The target was the bacterial ribosomal silencing factor RsfS: MRPKNLSKHIIKILSEKKAEDILLIDVRRVLSPYISYFVIATATSETHSRALIDEIKQKLKKKGIKTSHIEGYLYGHWILMDYIDVVVHIFLPEERKYYGLEDLWGDMPTYRFS

The starting binder was a nanobody, numbered sequentially along its chain: DVQLVESGGGLVQPGGSLRLSCAASGFTFSNYVMGWFRQAPGKEREFIGAISSSGGSTYYAVSEKGRFTISRDNSKNTLYLQMNSLRPEDTAVYYCAALLVPYKPFNPNSYGYWGQGTLVTVSS

The two are predicted to dock like this:
């Protein structure tokens, strides 16, 4: 699956599961061929963040797409899912503001959803 | 042919200040998020902070808030670390690095281009 289409599918899942402030960052200018896109979203609780990750993993597994790496799942405040060409970051609200990951990449093309 | 070369290290008294430079060549410096790390003898590399490709945003390790300032001059392909109120525990080799894998920016494994380091010694 092409990286942009994978990102759009992940964004659809996040939107259906009520993730907030969903952001797509195109990082190909500096990170190609390693990574093409970031998807960043906010979950309302640790339970919600884990549920978002579980839904993405389950639905993409049904399409034959395996998650390469997950980090921070148990703590649930900042979960990273690695799909090689696409990296997903799920934050709780305070952690998103504190770490400012999207600000570090603010010079890249950015698209908001929902 | 990618090179990152740190300079400006040396001996400084406690409470002093020091400005480190990192000269970049062999890649488009202005496209990269850059970071500073340090490594004291017998310890793992410790994250200091990172700066966006334009220099408009910075992120610092909690332990370094208020004493260290990261900046860059993209016209000179140079990254800077201003260190104030230096303490003996700041004694380390200081490294600059370019972010290639944007996992968590405090993780050294997110960085692919590294300098050879410059030694800072803080001693009374």
């Amino acid at each position: 699956m092409r990286p942009k289409n994978l990102s759009k599918h992940i964004i659809k899942i996040l939107s259906e599961k009520k993730a907030e402030d969903i952001l797509l960052i195109d990082v190909r200018r500096v990170l190609s061929p390693y990574i093409s896109y970031f998807v960043i979203a906010t979950a309302t609780s640790e339970t919600h963040s884990r549920a978002l990750i579980d839904e993405i993993k389950q639905k993409l597994k049904k399409k034959g797409i395996k998650t390469s790496h997950i980090e921070g799942y148990l703590y649930g405040h900042w979960i990273l899912m690695d799909y090689i060409d696409v990296v997903v970051h799920i934050f709780l609200p305070e952690e998103r503001k504190y770490y400012g990951l999207e600000d570090l990449w603010g010079d890249m093309p950015t698209y908001r959803f929902s | 042919d990618v090179q990152l070369v740190e300079s400006g290290g040396g001996l400084v008294q406690p409470g002093g200040s020091l400005r480190l430079s990192c000269a970049a060549s062999g890649f488009t410096f202005s496209n990269y998020v850059m970071g500073w790390f340090r490594q004291a003898p017998g310890k793992e590399r410790e994250f200091i902070g990172a700066i966006s490709s334009s220099g408009g945003s910075t992120y610092y390790a909690v332990s370094e808030k208020g004493r260290f300032t990261i900046s860059r001059d993209n016209s000179k392909n140079t990254l800077y670390l201003q260190m104030n109120s230096l303490r003996p525990e700041d004694t380390a080799v200081y490294y600059c690095a370019a972010l290639l894998v944007p996992y968590k920016p405090f993780n050294p494994n997110s960085y692919g281009y590294w300098g050879q380091g410059t030694l800072v010694t803080v001693s009374s």

All structures, and all judgments that binding rose, fell or held, were computed rather than measured.

The predicted outcome for A50G, with the starting nanobody as the template, was a loss of binding. A50 in CDR2 had only grazed target L104, and the glycine design could not be placed reliably on the target. So faint a contact hardly explained the loss, though added backbone flexibility may have contributed.

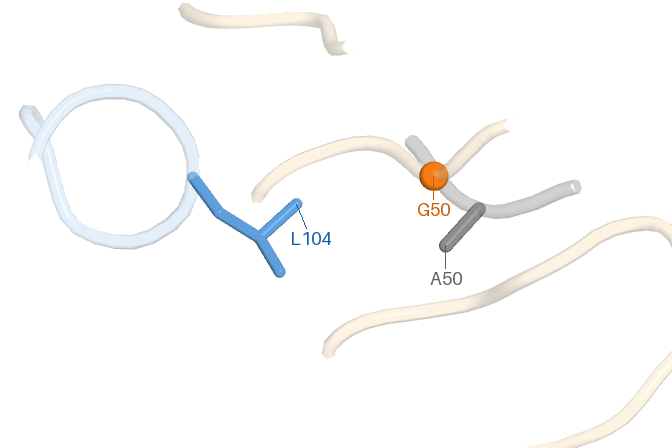
A50G beside target L104, with the old side chain in gray, the new residue in orange and the target in blue. These views use one predicted model apiece and draw its polar contacts as dashes; the text follows the consensus of the predictions, so the two can differ.

The substitution S57I brought a decline in modelled binding. This CDR2 serine had rested against target D103 and hydrogen-bonded to its backbone. Losing the hydroxyl was a plausible cause, although no dependable complex emerged to confirm it.

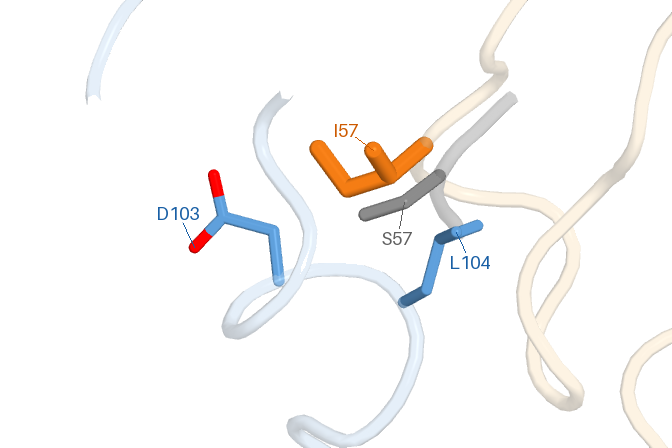
S57I with target D103 and L104.

For V33I+K104P, the prediction was no real difference, and the template was kept. In CDR1, isoleucine lay against target L104 and W105 as valine had. In CDR3, proline still met target W78 but gave up the lysine's salt bridge to E71. New contacts elsewhere, with target V30, I35 and H89, may have compensated.

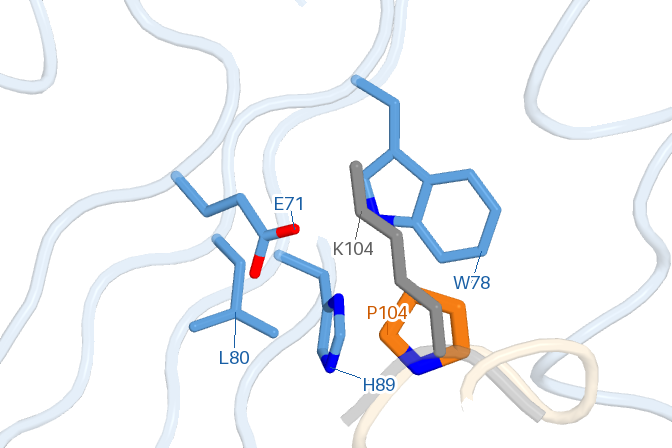
K104P with target E71, W78, L80 and H89.

With N107R introduced, predicted affinity rose. The CDR3 asparagine had lacked a steady partner, whereas the longer, positively charged arginine formed a salt bridge with target E71, the likely source of the gain. The backbone of binder P102 also acquired a hydrogen bond to target H89. This design became the template.

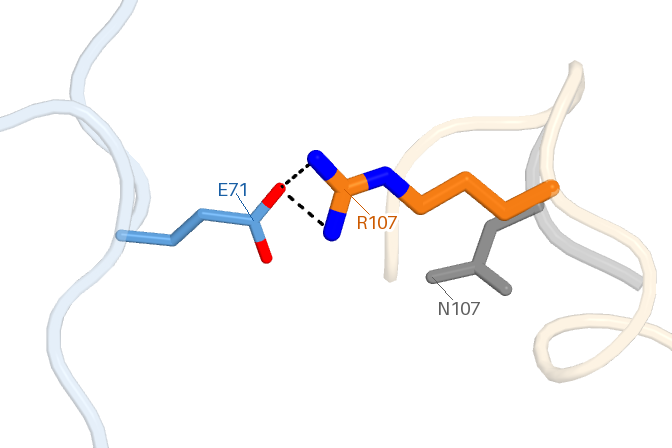
N107R with target E71.

Carrying S52T, the binder was predicted to interact far more weakly than the template. S52 in CDR2 had sat against target L104. The new complex was too uncertain to interpret, but threonine's extra methyl group may have crowded a site suited to serine.

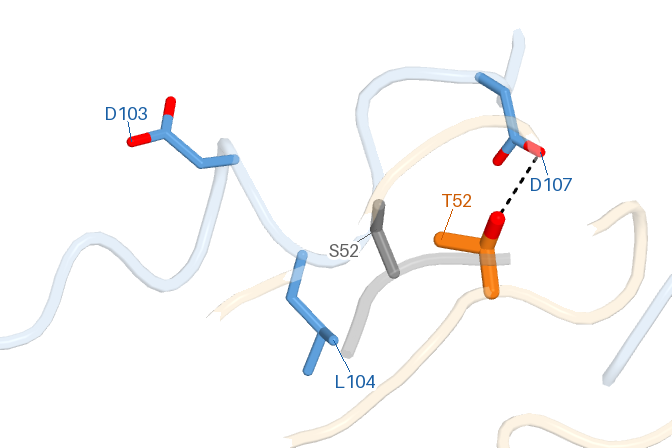
S52T with target D103, L104 and D107.

A50M+Y103M was strongly unfavorable for computed binding. In the template, A50 touched target L104, while Y103 in CDR3 lay against target L80 and D82 and hydrogen-bonded to the latter. Methionine added bulk at the first position and removed the ring and hydroxyl at the second. No trustworthy structure resulted, and either change could have been responsible.

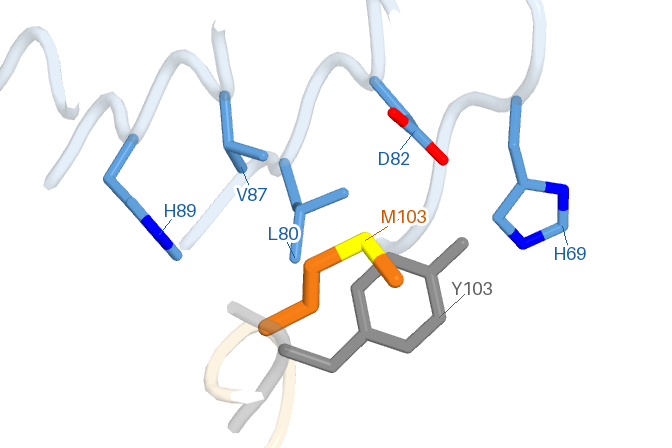
Y103M with target H69, L80, D82, V87 and H89.

Against the template, the predicted outcome for K104Y was a wash. Tyrosine lost the salt bridge but still touched target E71 and W78, kept the hydrogen bond to the W78 backbone, and reached L80. Broader packing may have offset the missing charge. Lysine stayed in the template.

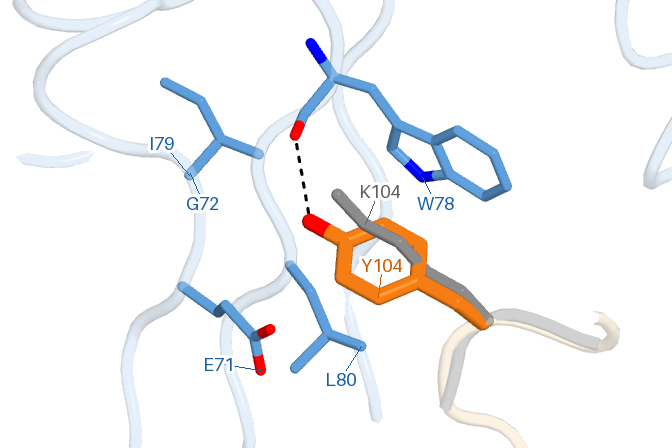
K104Y with target E71, W78, L80 and their neighbors.

The pair Y32L+K104L produced a steep decline in modelled binding. Y32 in CDR1 had merely brushed target V30, whereas K104 had engaged target E71 and W78. The design had no well-defined placement. Since tyrosine had been tolerated at binder position 104, lost charge alone seemed an insufficient explanation; leucine's shape or a structural role for Y32 might have mattered.

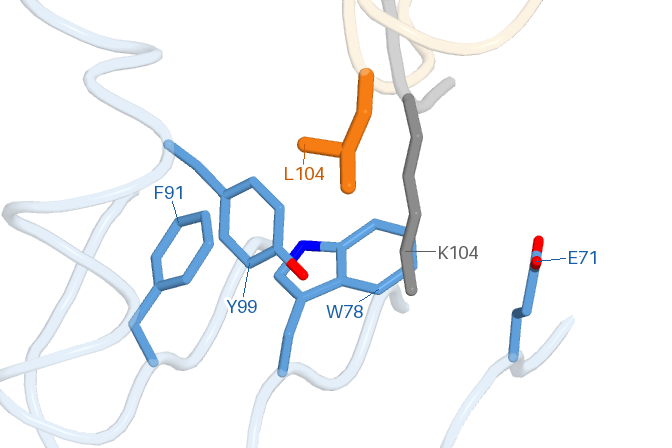
K104L with target E71, W78, F91 and Y99.

For A50W+P102H, the prediction was worse binding. P102 in CDR3 had nestled among target I35, F38 and V87, a nonpolar patch suited to its compact ring. Histidine was larger and more polar, and tryptophan demanded much more room beside target L104. Either could have disturbed the fit, which was left unresolved.

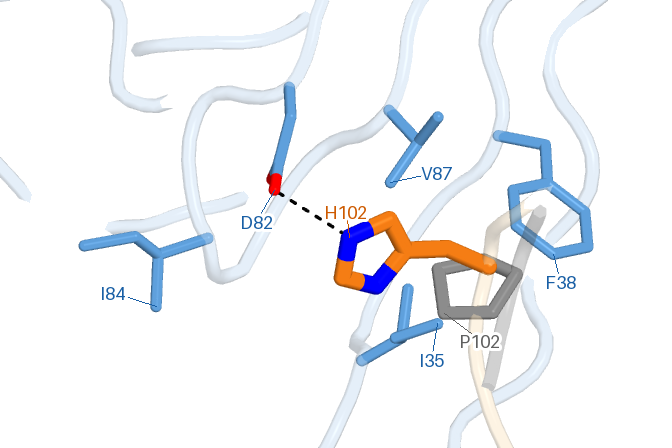
P102H with target I35, F38, D82, I84 and V87.

With R107F introduced, computed affinity fell sharply. Phenylalanine could offer target E71 neither a positive charge nor a hydrogen bond. No reliable complex was obtained, but the result was consistent with the arginine's salt bridge being important.

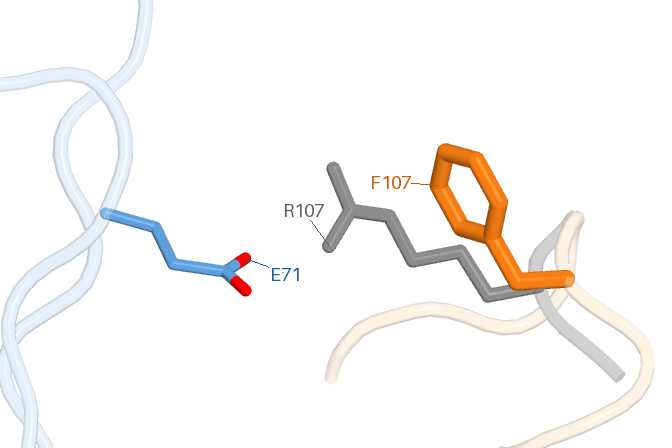
R107F with target E71.

Carrying S52V, the binder formed a weaker predicted interaction than the template. Valine touched target W105 as well as L104, and binder S57 and Y59 gained contacts. However, binder V33 and A50 parted from target L104, and N31 from target V30. As with threonine, a branched side chain seemed hard to accommodate, here apparently rearranging the surrounding interface.

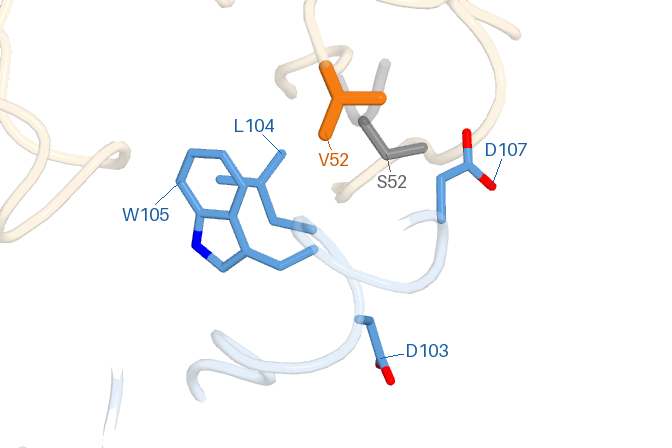
S52V with target D103, L104, W105 and D107.

N31W+I51R was unfavorable for modelled binding. In CDR1, tryptophan leaned on target R29, where asparagine had met V30. Position 51 in CDR2 only skimmed target L104 before and after. Binder Y103 gained contact with target V87, while S57 lost its packing against target D103. These small shifts did not reveal which substitution was costly.

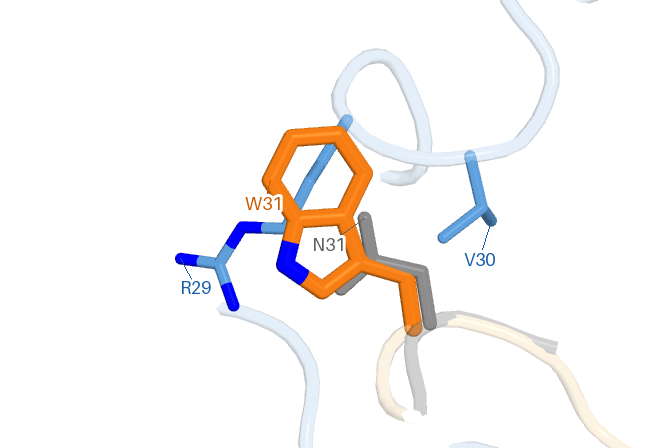
N31W with target R29 and V30.

The computed outcome for R107Y, relative to the template, was a loss. Tyrosine touched and hydrogen-bonded to target E71, but the arginine's salt bridge was gone, as was the one from binder K104. Tyrosine's setback was milder than phenylalanine's, suggesting that a neutral hydrogen bond could partly replace the charge pairing.

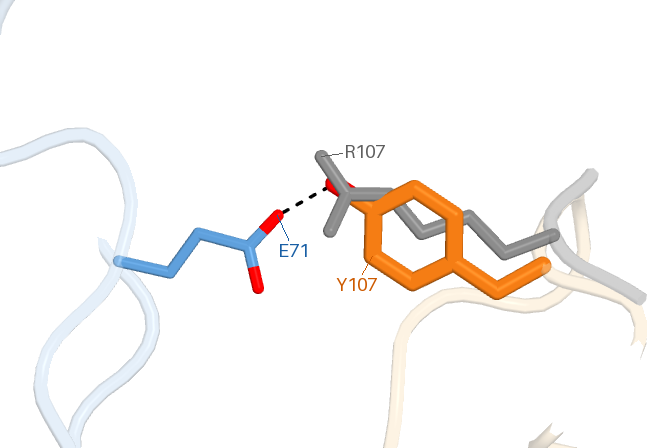
R107Y with target E71.

The substitutions S52D+F106L led to a large decline in predicted binding. Aspartate put a negative charge where serine had adjoined target L104, near the acidic D103 and D107. Leucine removed the CDR3 aromatic ring that had rested on target W78. Repulsion and poorer packing were both plausible, but the bound arrangement remained uncertain and their effects could not be separated.

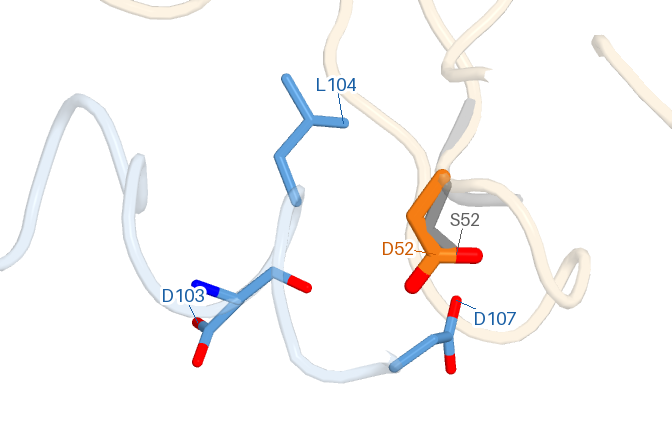
S52D, laid onto the template's pose, with target D103, L104 and D107.

For K104W+P105V, the prediction was much worse binding. P105 in CDR3 had fitted against target W78, L101 and L104, and valine would have relaxed its constraint on the loop. Next to it, tryptophan replaced the lysine paired with target E71 by a bulky, uncharged ring. No credible placement emerged, and neither change could be blamed alone.

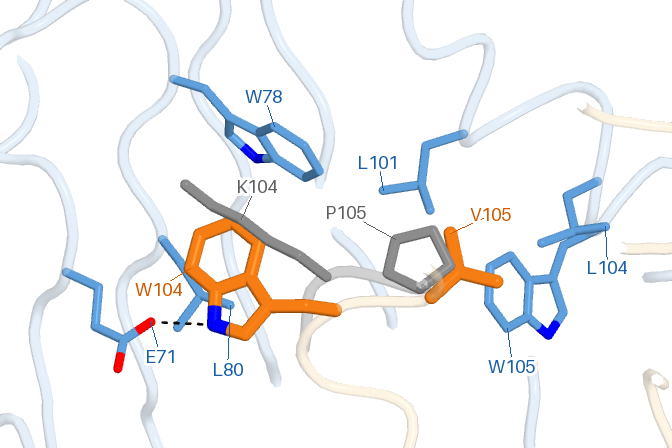
K104W+P105V with target E71, W78, L80, L101, L104 and W105.

With N31H+V33I introduced, predicted affinity rose markedly, and the design became the template. Histidine lay against target R29 in place of V30, while isoleucine kept target L104 and W105, perhaps covering them more fully. Binder V101 and Y103 also gained contacts with target I35 and V87, respectively. The credit belonged to the pair: V33I had brought no net gain alongside K104P, and N31H was never tested alone.

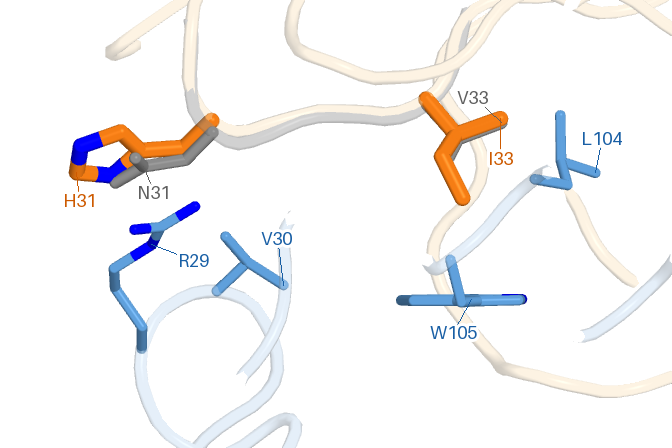
N31H+V33I with target R29, V30, L104 and W105.

Carrying F106N, the binder formed a far weaker modelled interaction than the new template. Phenylalanine had contacted target W78 and Y99, whereas the small, polar asparagine found no lasting partner. Binder K104 also lost touch with target L80. This aromatic patch appeared to need a substantial nonpolar side chain.

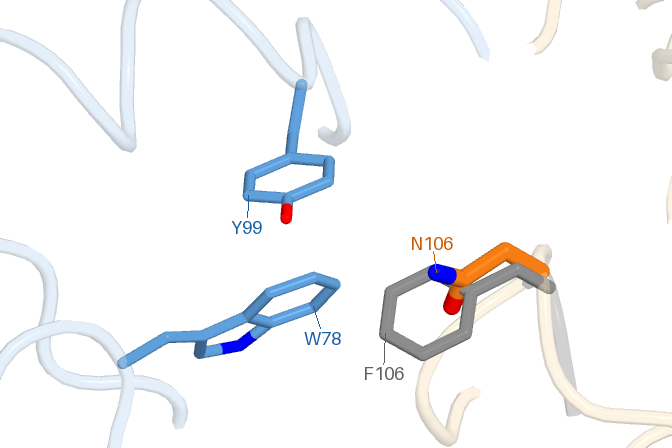
F106N with target W78 and Y99.

The best design overall carried N31H+V33I+N107R and was predicted to bind far better than the starting nanobody, through a confidently modelled interface: DVQLVESGGGLVQPGGSLRLSCAASGFTFSHYIMGWFRQAPGKEREFIGAISSSGGSTYYAVSEKGRFTISRDNSKNTLYLQMNSLRPEDTAVYYCAALLVPYKPFRPNSYGYWGQGTLVTVSS

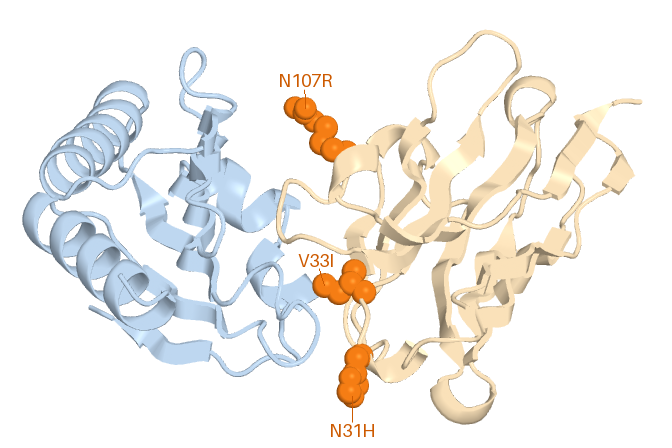
The whole final complex, with the target in pale blue, the binder in pale orange and the side chains of N31H+V33I+N107R as orange spheres.

The predictions favored a binder whose CDR3 laid rings against the nonpolar surface of RsfS: P102 against target I35, F38, V87 and W105; P105 against target W78, L101 and L104; and F106 against target W78 and Y99. Binder Y103 combined such packing with a hydrogen bond to target D82. Of these rings, only F106 was tested alone. Target E71 was best served by arginine at binder position 107, whereas position 104 accepted either lysine or tyrosine.

In CDR1, the favored combination was histidine at 31, beside target R29, with isoleucine at 33, over target L104 and W105. In CDR2 it was small residues: A50 and S52 against target L104, with S53, S54 and S57 supplying hydrogen bonds to target D107 and D103. The predictions argued against glycine at binder position 50, branching at 52, isoleucine at 57, a small polar residue at 106 and uncharged aromatics at 107.